A binder for this site on a Bacteroidota 8-oxo-dGTP diphosphatase had to cover a chemically mixed surface, where greasy helical side chains lay beside charged residues and loops with exposed backbone groups. Any polar group it covered would need a partner to replace the water lost. All structures and effects on binding here were computed by modelling the interface, and none was measured.

Target sequence: MKTIKVVCGIIRNGDKIFIARRRKEKSLGGFWEFPGGKLEDGEDPKDALERELQEELSMEVVVEDYFMTNIHKYSTFTIELIAYHCNFISAAGSSTDHDKSEWIIPSKLSEFNLAPADISIALKFIEVSWGR

Starting minibinder, 84 residues: MKKYLKPLLEQKFSKEEIEIYKSQLELYKEEAKKGKELIAKFIYKQMYNQFGFPGPKPEDATVEDLKEVIDELEEVIKDFEANQ

The predicted pose of the binder on its target:
Amino acid sequence: MKTIKVVCGIIRNGDKIFIARRRKEKSLGGFWEFPGGKLEDGEDPKDALERELQEELSMEVVVEDYFMTNIHKYSTFTIELIAYHCNFISAAGSSTDHDKSEWIIPSKLSEFNLAPADISIALKFIEVSWGR
Amino acid sequence: MKKYLKPLLEQKFSKEEIEIYKSQLELYKEEAKKGKELIAKFIYKQMYNQFGFPGPKPEDATVEDLKEVIDELEEVIKDFEANQ
Repeated sequence: MKTIKVVCGIIRNGDKIFIARRRKEKSLGGFWEFPGGKLEDGEDPKDALERELQEELSMEVVVEDYFMTNIHKYSTFTIELIAYHCNFISAAGSSTDHDKSEWIIPSKLSEFNLAPADISIALKFIEVSWGR
Repeated sequence: MKKYLKPLLEQKFSKEEIEIYKSQLELYKEEAKKGKELIAKFIYKQMYNQFGFPGPKPEDATVEDLKEVIDELEEVIKDFEANQ
């Protein structure tokens, strides 16, 4: 069984975080996600995330601390989704892979139809942010 | 008796959509077993926004309410696969 490594970013701008909806023709089309992309062979995960955000969203970020890894098994492959905190710097306002995006207060994450792997990330993010 | 997701029984889904629902079902069952009310409300709201259904407001939903919706999602998936 092959494993596909994907990096994604919890991108912060002030008290808001960025989420984006995948285009309908893409795998998981219509679901919202923390954006990112596949890790290339030998590529540092943080460099991969910076590259993917620039390529997909024309977005510049500072990739910060590791957040979590979610391992999701499909019938023929496994996805290893590696999430990092990111600070937003700038964006040119377009995306090749998404048809919508939003900057939201984290408490609103549950209002968006998140992809299954991203739900696990959102749950942990809310759990650690709200504590008790 | 289906009280939350009955309208889904009349909808047509792709194989890709069903695989997504199966993935959600697996995750939601695991989280519901933990019995954490804050997480249960999050998942309940996720399902409420995704599917739309009558029932308690998400902020009032209990772990038991979530388990009932999860059980109905499982029934929807089984019904769809039986009609393939």

The starting design, which met the target mainly through its first two helices, was the initial baseline. Each variant was built on, and compared with, the best design so far.

The first variant was p.Tyr28Asn + p.Phe42Tyr. Binder Tyr28, in helix 1, had rested on target Ile119, while Phe42, in helix 2, sat among target Leu109, Ser110, Leu123 and Ile126. The variant was predicted to bind far worse and could not be placed reliably. Both mutations added polarity at greasy contacts, and either could have been responsible.

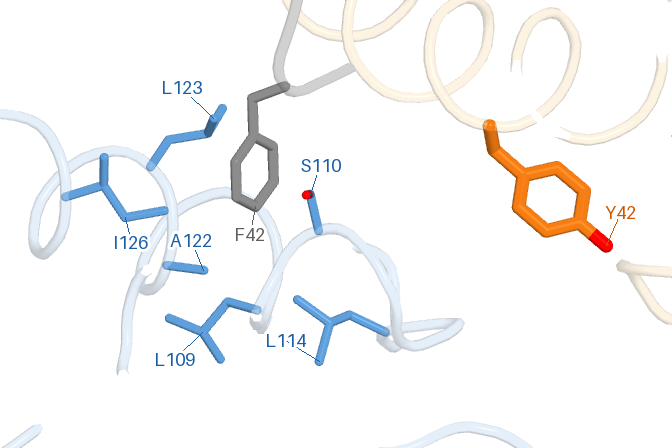
The p.Phe42Tyr mutation laid onto the baseline pose near target Leu109, Leu123 and Ile126, with the old side chain gray, the new one orange and target residues blue. Here and below, any dashes link polar atoms that lie close in one sampled model; the description keeps to bonds found in a majority of the models.

Next, p.Phe42Leu alone replaced the ring lying against target Leu109, Ser110, Leu123 and Ile126. This variant was expected to bind much more weakly, and its docking was uncertain. Leucine is hydrophobic too, so the patch probably required the size or flat shape of phenylalanine.

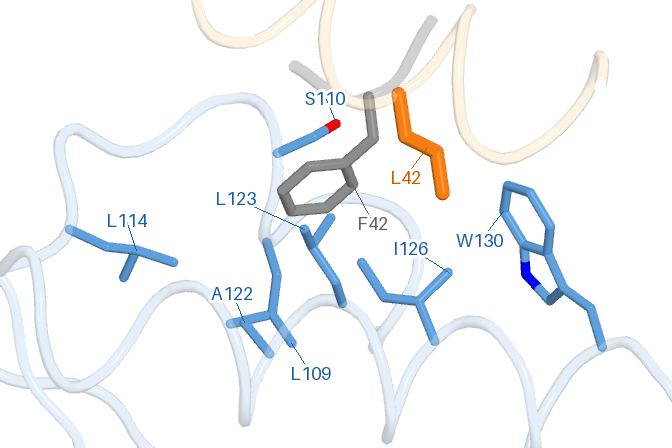
The p.Phe42Leu mutation near target Leu109, Leu114, Leu123 and Ile126.

In p.Ile20Met + p.Gln50Phe, the helix 1 isoleucine had touched target Leu28, Phe31 and Pro116, and the helix 2 glutamine had grazed target Asn113. With these mutations in place, the binder was predicted to bind worse. Met20 kept the same partners and Phe50 leaned on Asn113, but binder Asn49 lost its hydrogen bond to the target Glu111 backbone. The cost could not be assigned to either mutation.

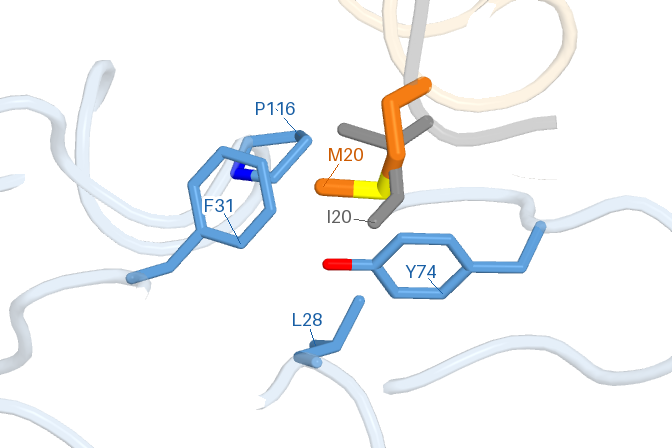
The p.Ile20Met mutation near target Leu28, Phe31 and Pro116.

The mutation p.Gln24Ser shortened a helix 1 residue that had only brushed target Pro116. Per the model, it probably enhanced recognition, and it became the baseline. Ser24 lay marginally against target His72, Pro116 and Ile119, while binder Asn49 lost a hydrogen bond to the target Ser110 backbone. These contacts did not explain the gain, though a smaller side chain may have let the helix settle more comfortably.

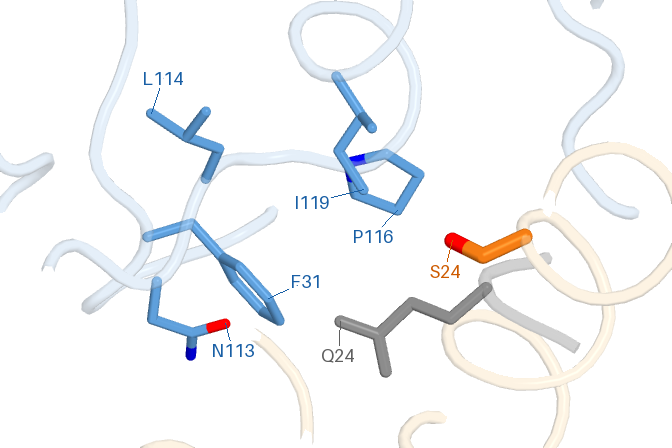
The p.Gln24Ser mutation near target Phe31, Pro116 and Ile119.

In p.Glu31Phe + p.Lys45Gln, the helix 1 glutamate had lain against target Leu123. The helix 2 lysine had touched target Ser110 and formed a salt bridge with Glu111. The pair rendered the modelled binder far less sticky, with no dependable binding geometry. Glutamine cannot form that salt bridge, but replacing the glutamate could equally have been responsible.

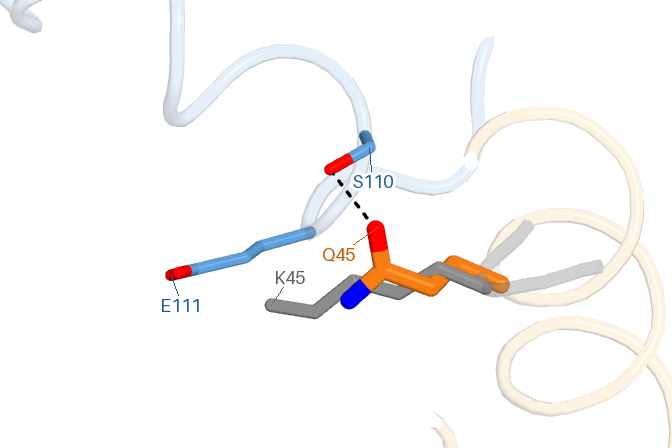
The p.Lys45Gln mutation beside target Ser110 and Glu111.

The variant p.Ser23Asn + p.Phe42Glu + p.Lys45Asn altered the helix 1 serine hydrogen-bonded to target His72, the ring on the target's hydrophobic patch and the lysine paired with target Glu111. The prediction was much weaker binding, without a trustworthy placement. Burying a carboxylate among leucines was a likely penalty, although the three effects could not be separated.

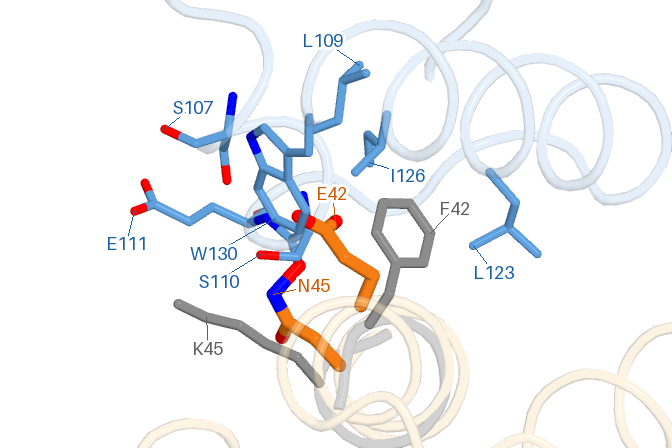
The p.Phe42Glu and p.Lys45Asn mutations near target Leu109, Ser110, Glu111 and Leu123.

Then came p.Ser24Asn + p.Gln46Glu + p.Asn49Phe. Binder Ser24 had made only glancing contacts. In helix 2, Gln46 had hydrogen-bonded to the backbone of target Ser110 and Phe112, and Asn49 to that of Glu111. This variant was computed to bind far worse, and its position remained unresolved. Glutamate lacks the amide hydrogens that glutamine can donate to backbone carbonyls, which offered one possible cause among the three.

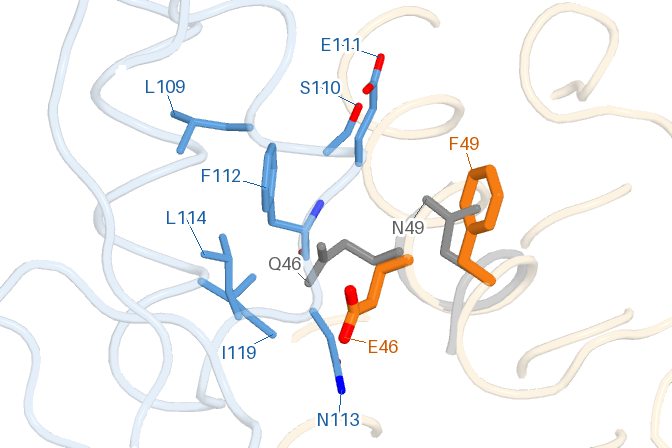
The p.Gln46Glu and p.Asn49Phe mutations laid onto the baseline pose near target Ser110, Glu111, Phe112 and Asn113.

On its own, p.Glu31Leu replaced the binder glutamate resting on target Leu123. The resulting binder was expected to bind far worse, and no reliable complex emerged. The contact did not explain this, since two leucines should be compatible. Together with the earlier phenylalanine variant, it suggested that this position needed a polar or charged tip.

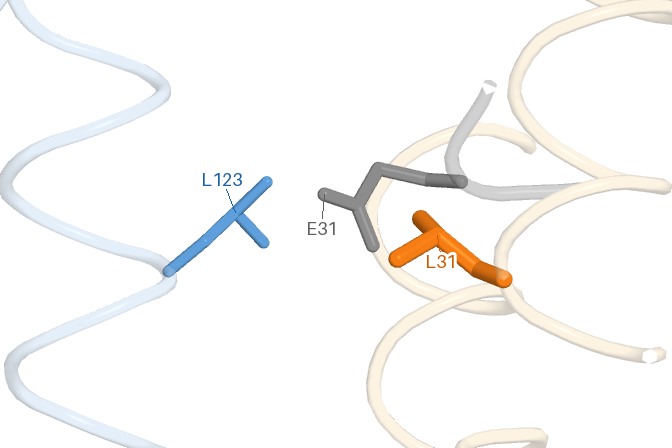
The p.Glu31Leu mutation beside target Leu123.

In p.Glu19Asp + p.Asn49Leu, the helix 1 glutamate had touched target Ser75, and the asparagine had hydrogen-bonded to the target Glu111 backbone. According to the model, recognition probably improved, and both mutations entered the baseline. Asp19 contacted target Tyr74 and hydrogen-bonded to both the side chain and backbone of Ser75. Leu49 spread across target Glu111, Phe112 and Asn113, although binder Lys45 stopped packing against Glu111. Better hydrogen-bond geometry, broader packing or both may have contributed.

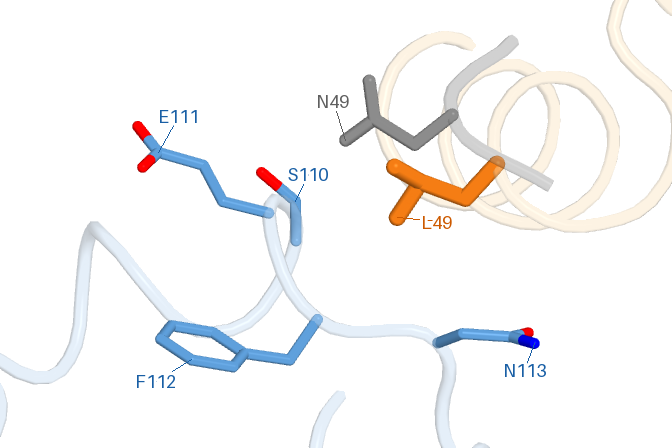
The p.Asn49Leu mutation near target Glu111, Phe112 and Asn113.

The variant p.Glu10Lys + p.Lys36Asp + p.Gln50Met changed two loop residues and one in helix 2. Binder Glu10 had made no steady target contact, Lys36 had formed a salt bridge with target Glu127, and Gln50 by now rested on target Phe31. The combination made the binder stickier in the prediction, and all three were carried forward. Lys10 stayed clear of the target, Asp36 paired with target Arg132, and Met50 kept the Phe31 contact. Binder Gln46 gained target Ile119, while binder Ile20 and Tyr28 loosened from target Pro116 and Ile119, respectively. The new ion pair and a greasier partner for the ring were both plausible contributors.

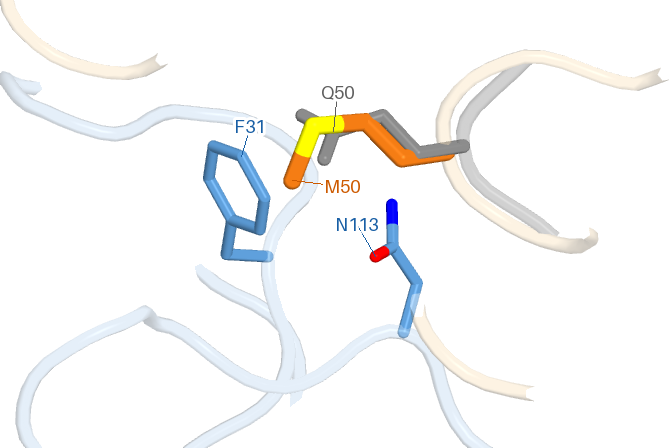
The p.Gln50Met mutation near target Phe31 and Asn113.

In p.Leu27Ile + p.Tyr28Phe + p.Phe42Tyr, binder Leu27 had lain on target Ile119 and Tyr28 had skimmed it, while Phe42 had covered the hydrophobic patch, including target Leu114. The computed result was far weaker binding. Ile27 shifted to target His72 and Pro116, Phe28 took up Ile119, and Tyr42 lost Leu114. Binder Gln46 lost its packing, and binder Glu31 approached the like charge of target Glu127, though binder Lys34 gained a salt bridge there. The interface seemed to have shifted, possibly to accommodate the tyrosine hydroxyl, but no mutation was isolated.

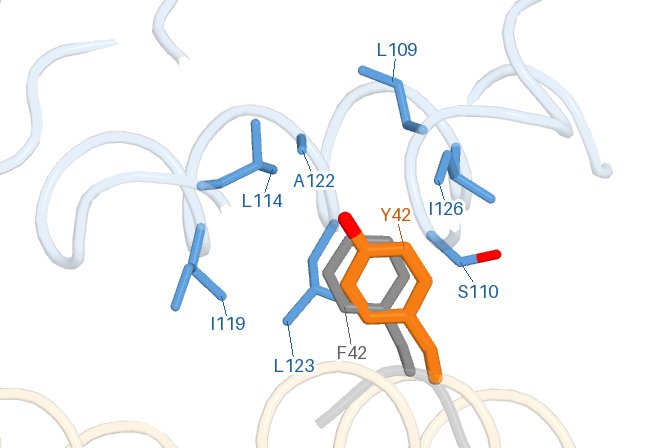
The p.Phe42Tyr mutation near target Leu109, Leu114, Leu123 and Ile126.

The mutation p.Asp36Asn neutralized the loop residue paired with target Arg132. This variant was predicted to bind worse. Asn36 held no steady target contact, and because the two side chains are nearly the same size, the charge was probably what mattered.

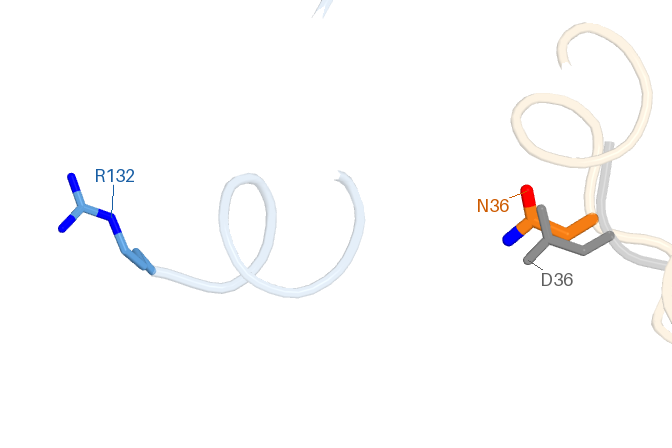
The p.Asp36Asn mutation near target Arg132.

With p.Asp19Gln, a longer, neutral side chain replaced the aspartate that touched target Tyr74 and hydrogen-bonded to Ser75. The binder was computed to bind less well. Gln19 still touched Ser75 but lost the hydrogen bonds and the Tyr74 contact. The original glutamate had also lacked these, suggesting that aspartate's short reach suited this loop.

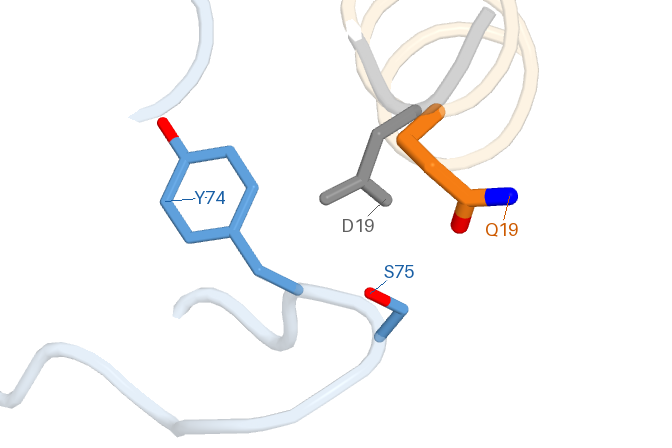
The p.Asp19Gln mutation beside target Tyr74 and Ser75.

In p.Leu38Val + p.Met50Arg, the helix 2 leucine had lain against target Trp130 and Arg132, and the methionine against target Phe31. Per the model, the pair probably impaired recognition. Val38 no longer reached Trp130, and binder Gln46 lost target Ile119. Arg50 kept Phe31 and added hydrogen bonds to target Asn113 and the Leu114 backbone. Those bonds may not have repaid the lost packing or the cost of stripping water from a charged group.

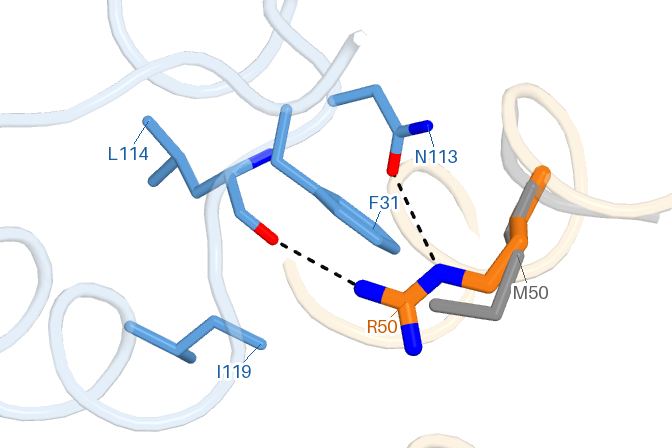
The p.Met50Arg mutation near target Phe31, Asn113 and Leu114.

The mutation p.Phe42Met put a flexible chain where the ring had contacted target Leu109, Ser110, Leu114, Leu123 and Ile126. It left the modelled binder far less sticky, with no convincing docked arrangement. As with leucine, hydrophobicity without the broad, rigid ring was apparently insufficient.

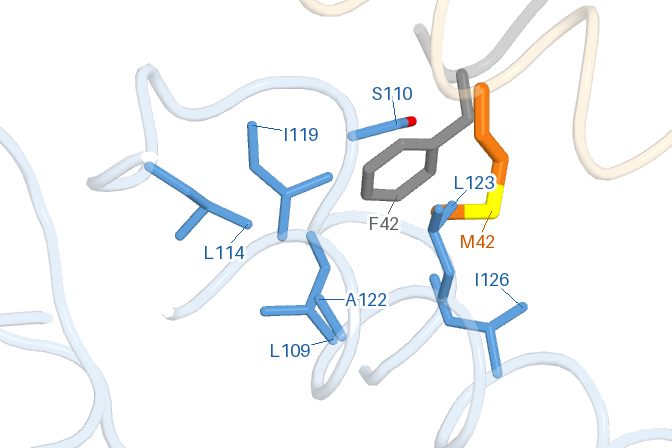
The p.Phe42Met mutation near target Leu109, Leu114, Leu123 and Ile126.

In p.Leu49Tyr + p.Met50Lys, the leucine had spanned target Glu111, Phe112 and Asn113, and the methionine had touched target Phe31. The prediction here was much poorer binding. Tyr49 retained only Glu111, while Lys50 left Phe31 and hydrogen-bonded to Asn113. Some packing appeared elsewhere, but binder Asp19 lost target Tyr74 and its bond to the Ser75 backbone, and binder Glu31 lost target Leu123. The mutations may have tilted the binder enough to disturb helix 1.

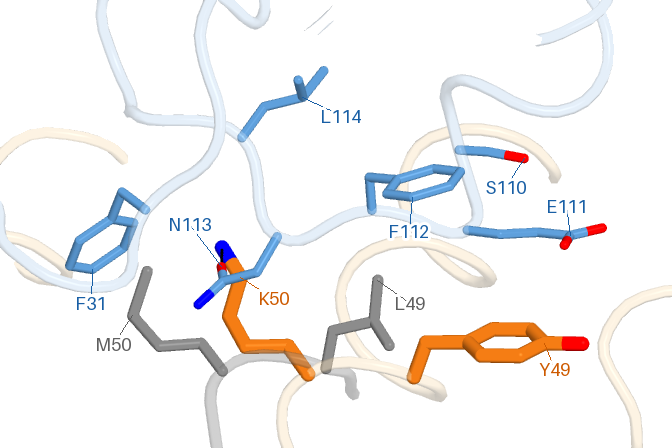
The p.Leu49Tyr and p.Met50Lys mutations near target Phe31, Glu111, Phe112 and Asn113.

The variant p.Asp19Glu + p.Ser23Asn + p.Leu38Met lengthened the binder residues that had hydrogen-bonded to target Ser75 and His72, along with the leucine on target Trp130 and Arg132. It was expected to bind far worse. Glu19 merely touched Ser75, Asn23 traded His72 for the target Lys73 backbone, and Met38 kept only Trp130. The longer polar side chains probably fitted this close approach poorly, although their individual effects were unresolved.

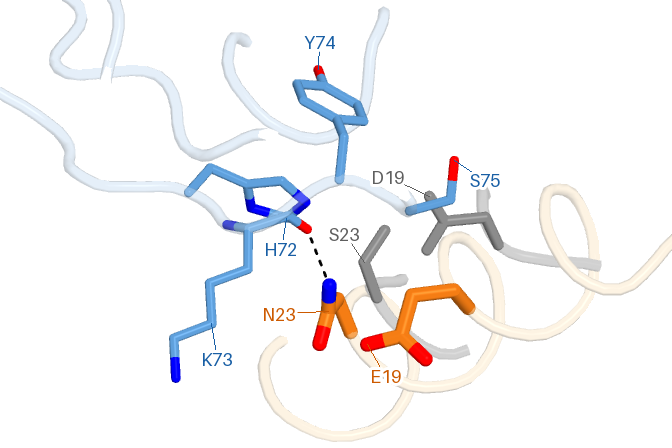
The p.Ser23Asn and p.Asp19Glu mutations near target His72, Lys73, Tyr74 and Ser75.

The best design overall was p.Glu10Lys + p.Glu19Asp + p.Gln24Ser + p.Lys36Asp + p.Asn49Leu + p.Gln50Met. It had a confidently modelled interface and was predicted to bind far better than the starting design.

Final sequence: MKKYLKPLLKQKFSKEEIDIYKSSLELYKEEAKKGDELIAKFIYKQMYLMFGFPGPKPEDATVEDLKEVIDELEEVIKDFEANQ

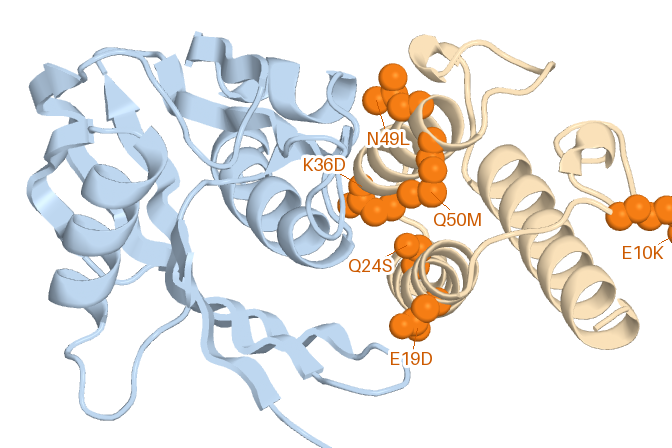
The final complex, with the target pale blue, the binder pale orange and side chains that differ from the start shown as orange spheres.

Above all, the predictions favored binder Phe42 on the patch formed by target Leu109, Leu114, Leu123 and Ile126, where leucine and methionine each fell far short. They also favored short side chains on helix 1: Asp19 for target Ser75, Ser24 near target Pro116 and, on evidence from combined mutations only, Ser23 for target His72. Binder position 36 was best served by a negative charge facing target Arg132, and position 31 by its glutamate.

Less directly, the predictions supported binder Gln46 as a hydrogen-bond partner for the target backbone at Ser110, Phe112 and Leu114, with Lys45 beside target Glu111. Medium-sized hydrophobic residues completed the interface: binder Ile20 and Met50 on target Phe31, Leu27 on target Ile119, Leu38 on target Trp130, and Leu49 along target Glu111 to Asn113.

The clearest things to avoid in the binder were losing the ring at 42, putting leucine at 31, neutralizing 36 and placing a longer side chain at 19. Tyrosine or glutamate at 42, aromatic residues at 49 and positive charges at 50 appeared only in variants predicted to bind worse, though always alongside other mutations.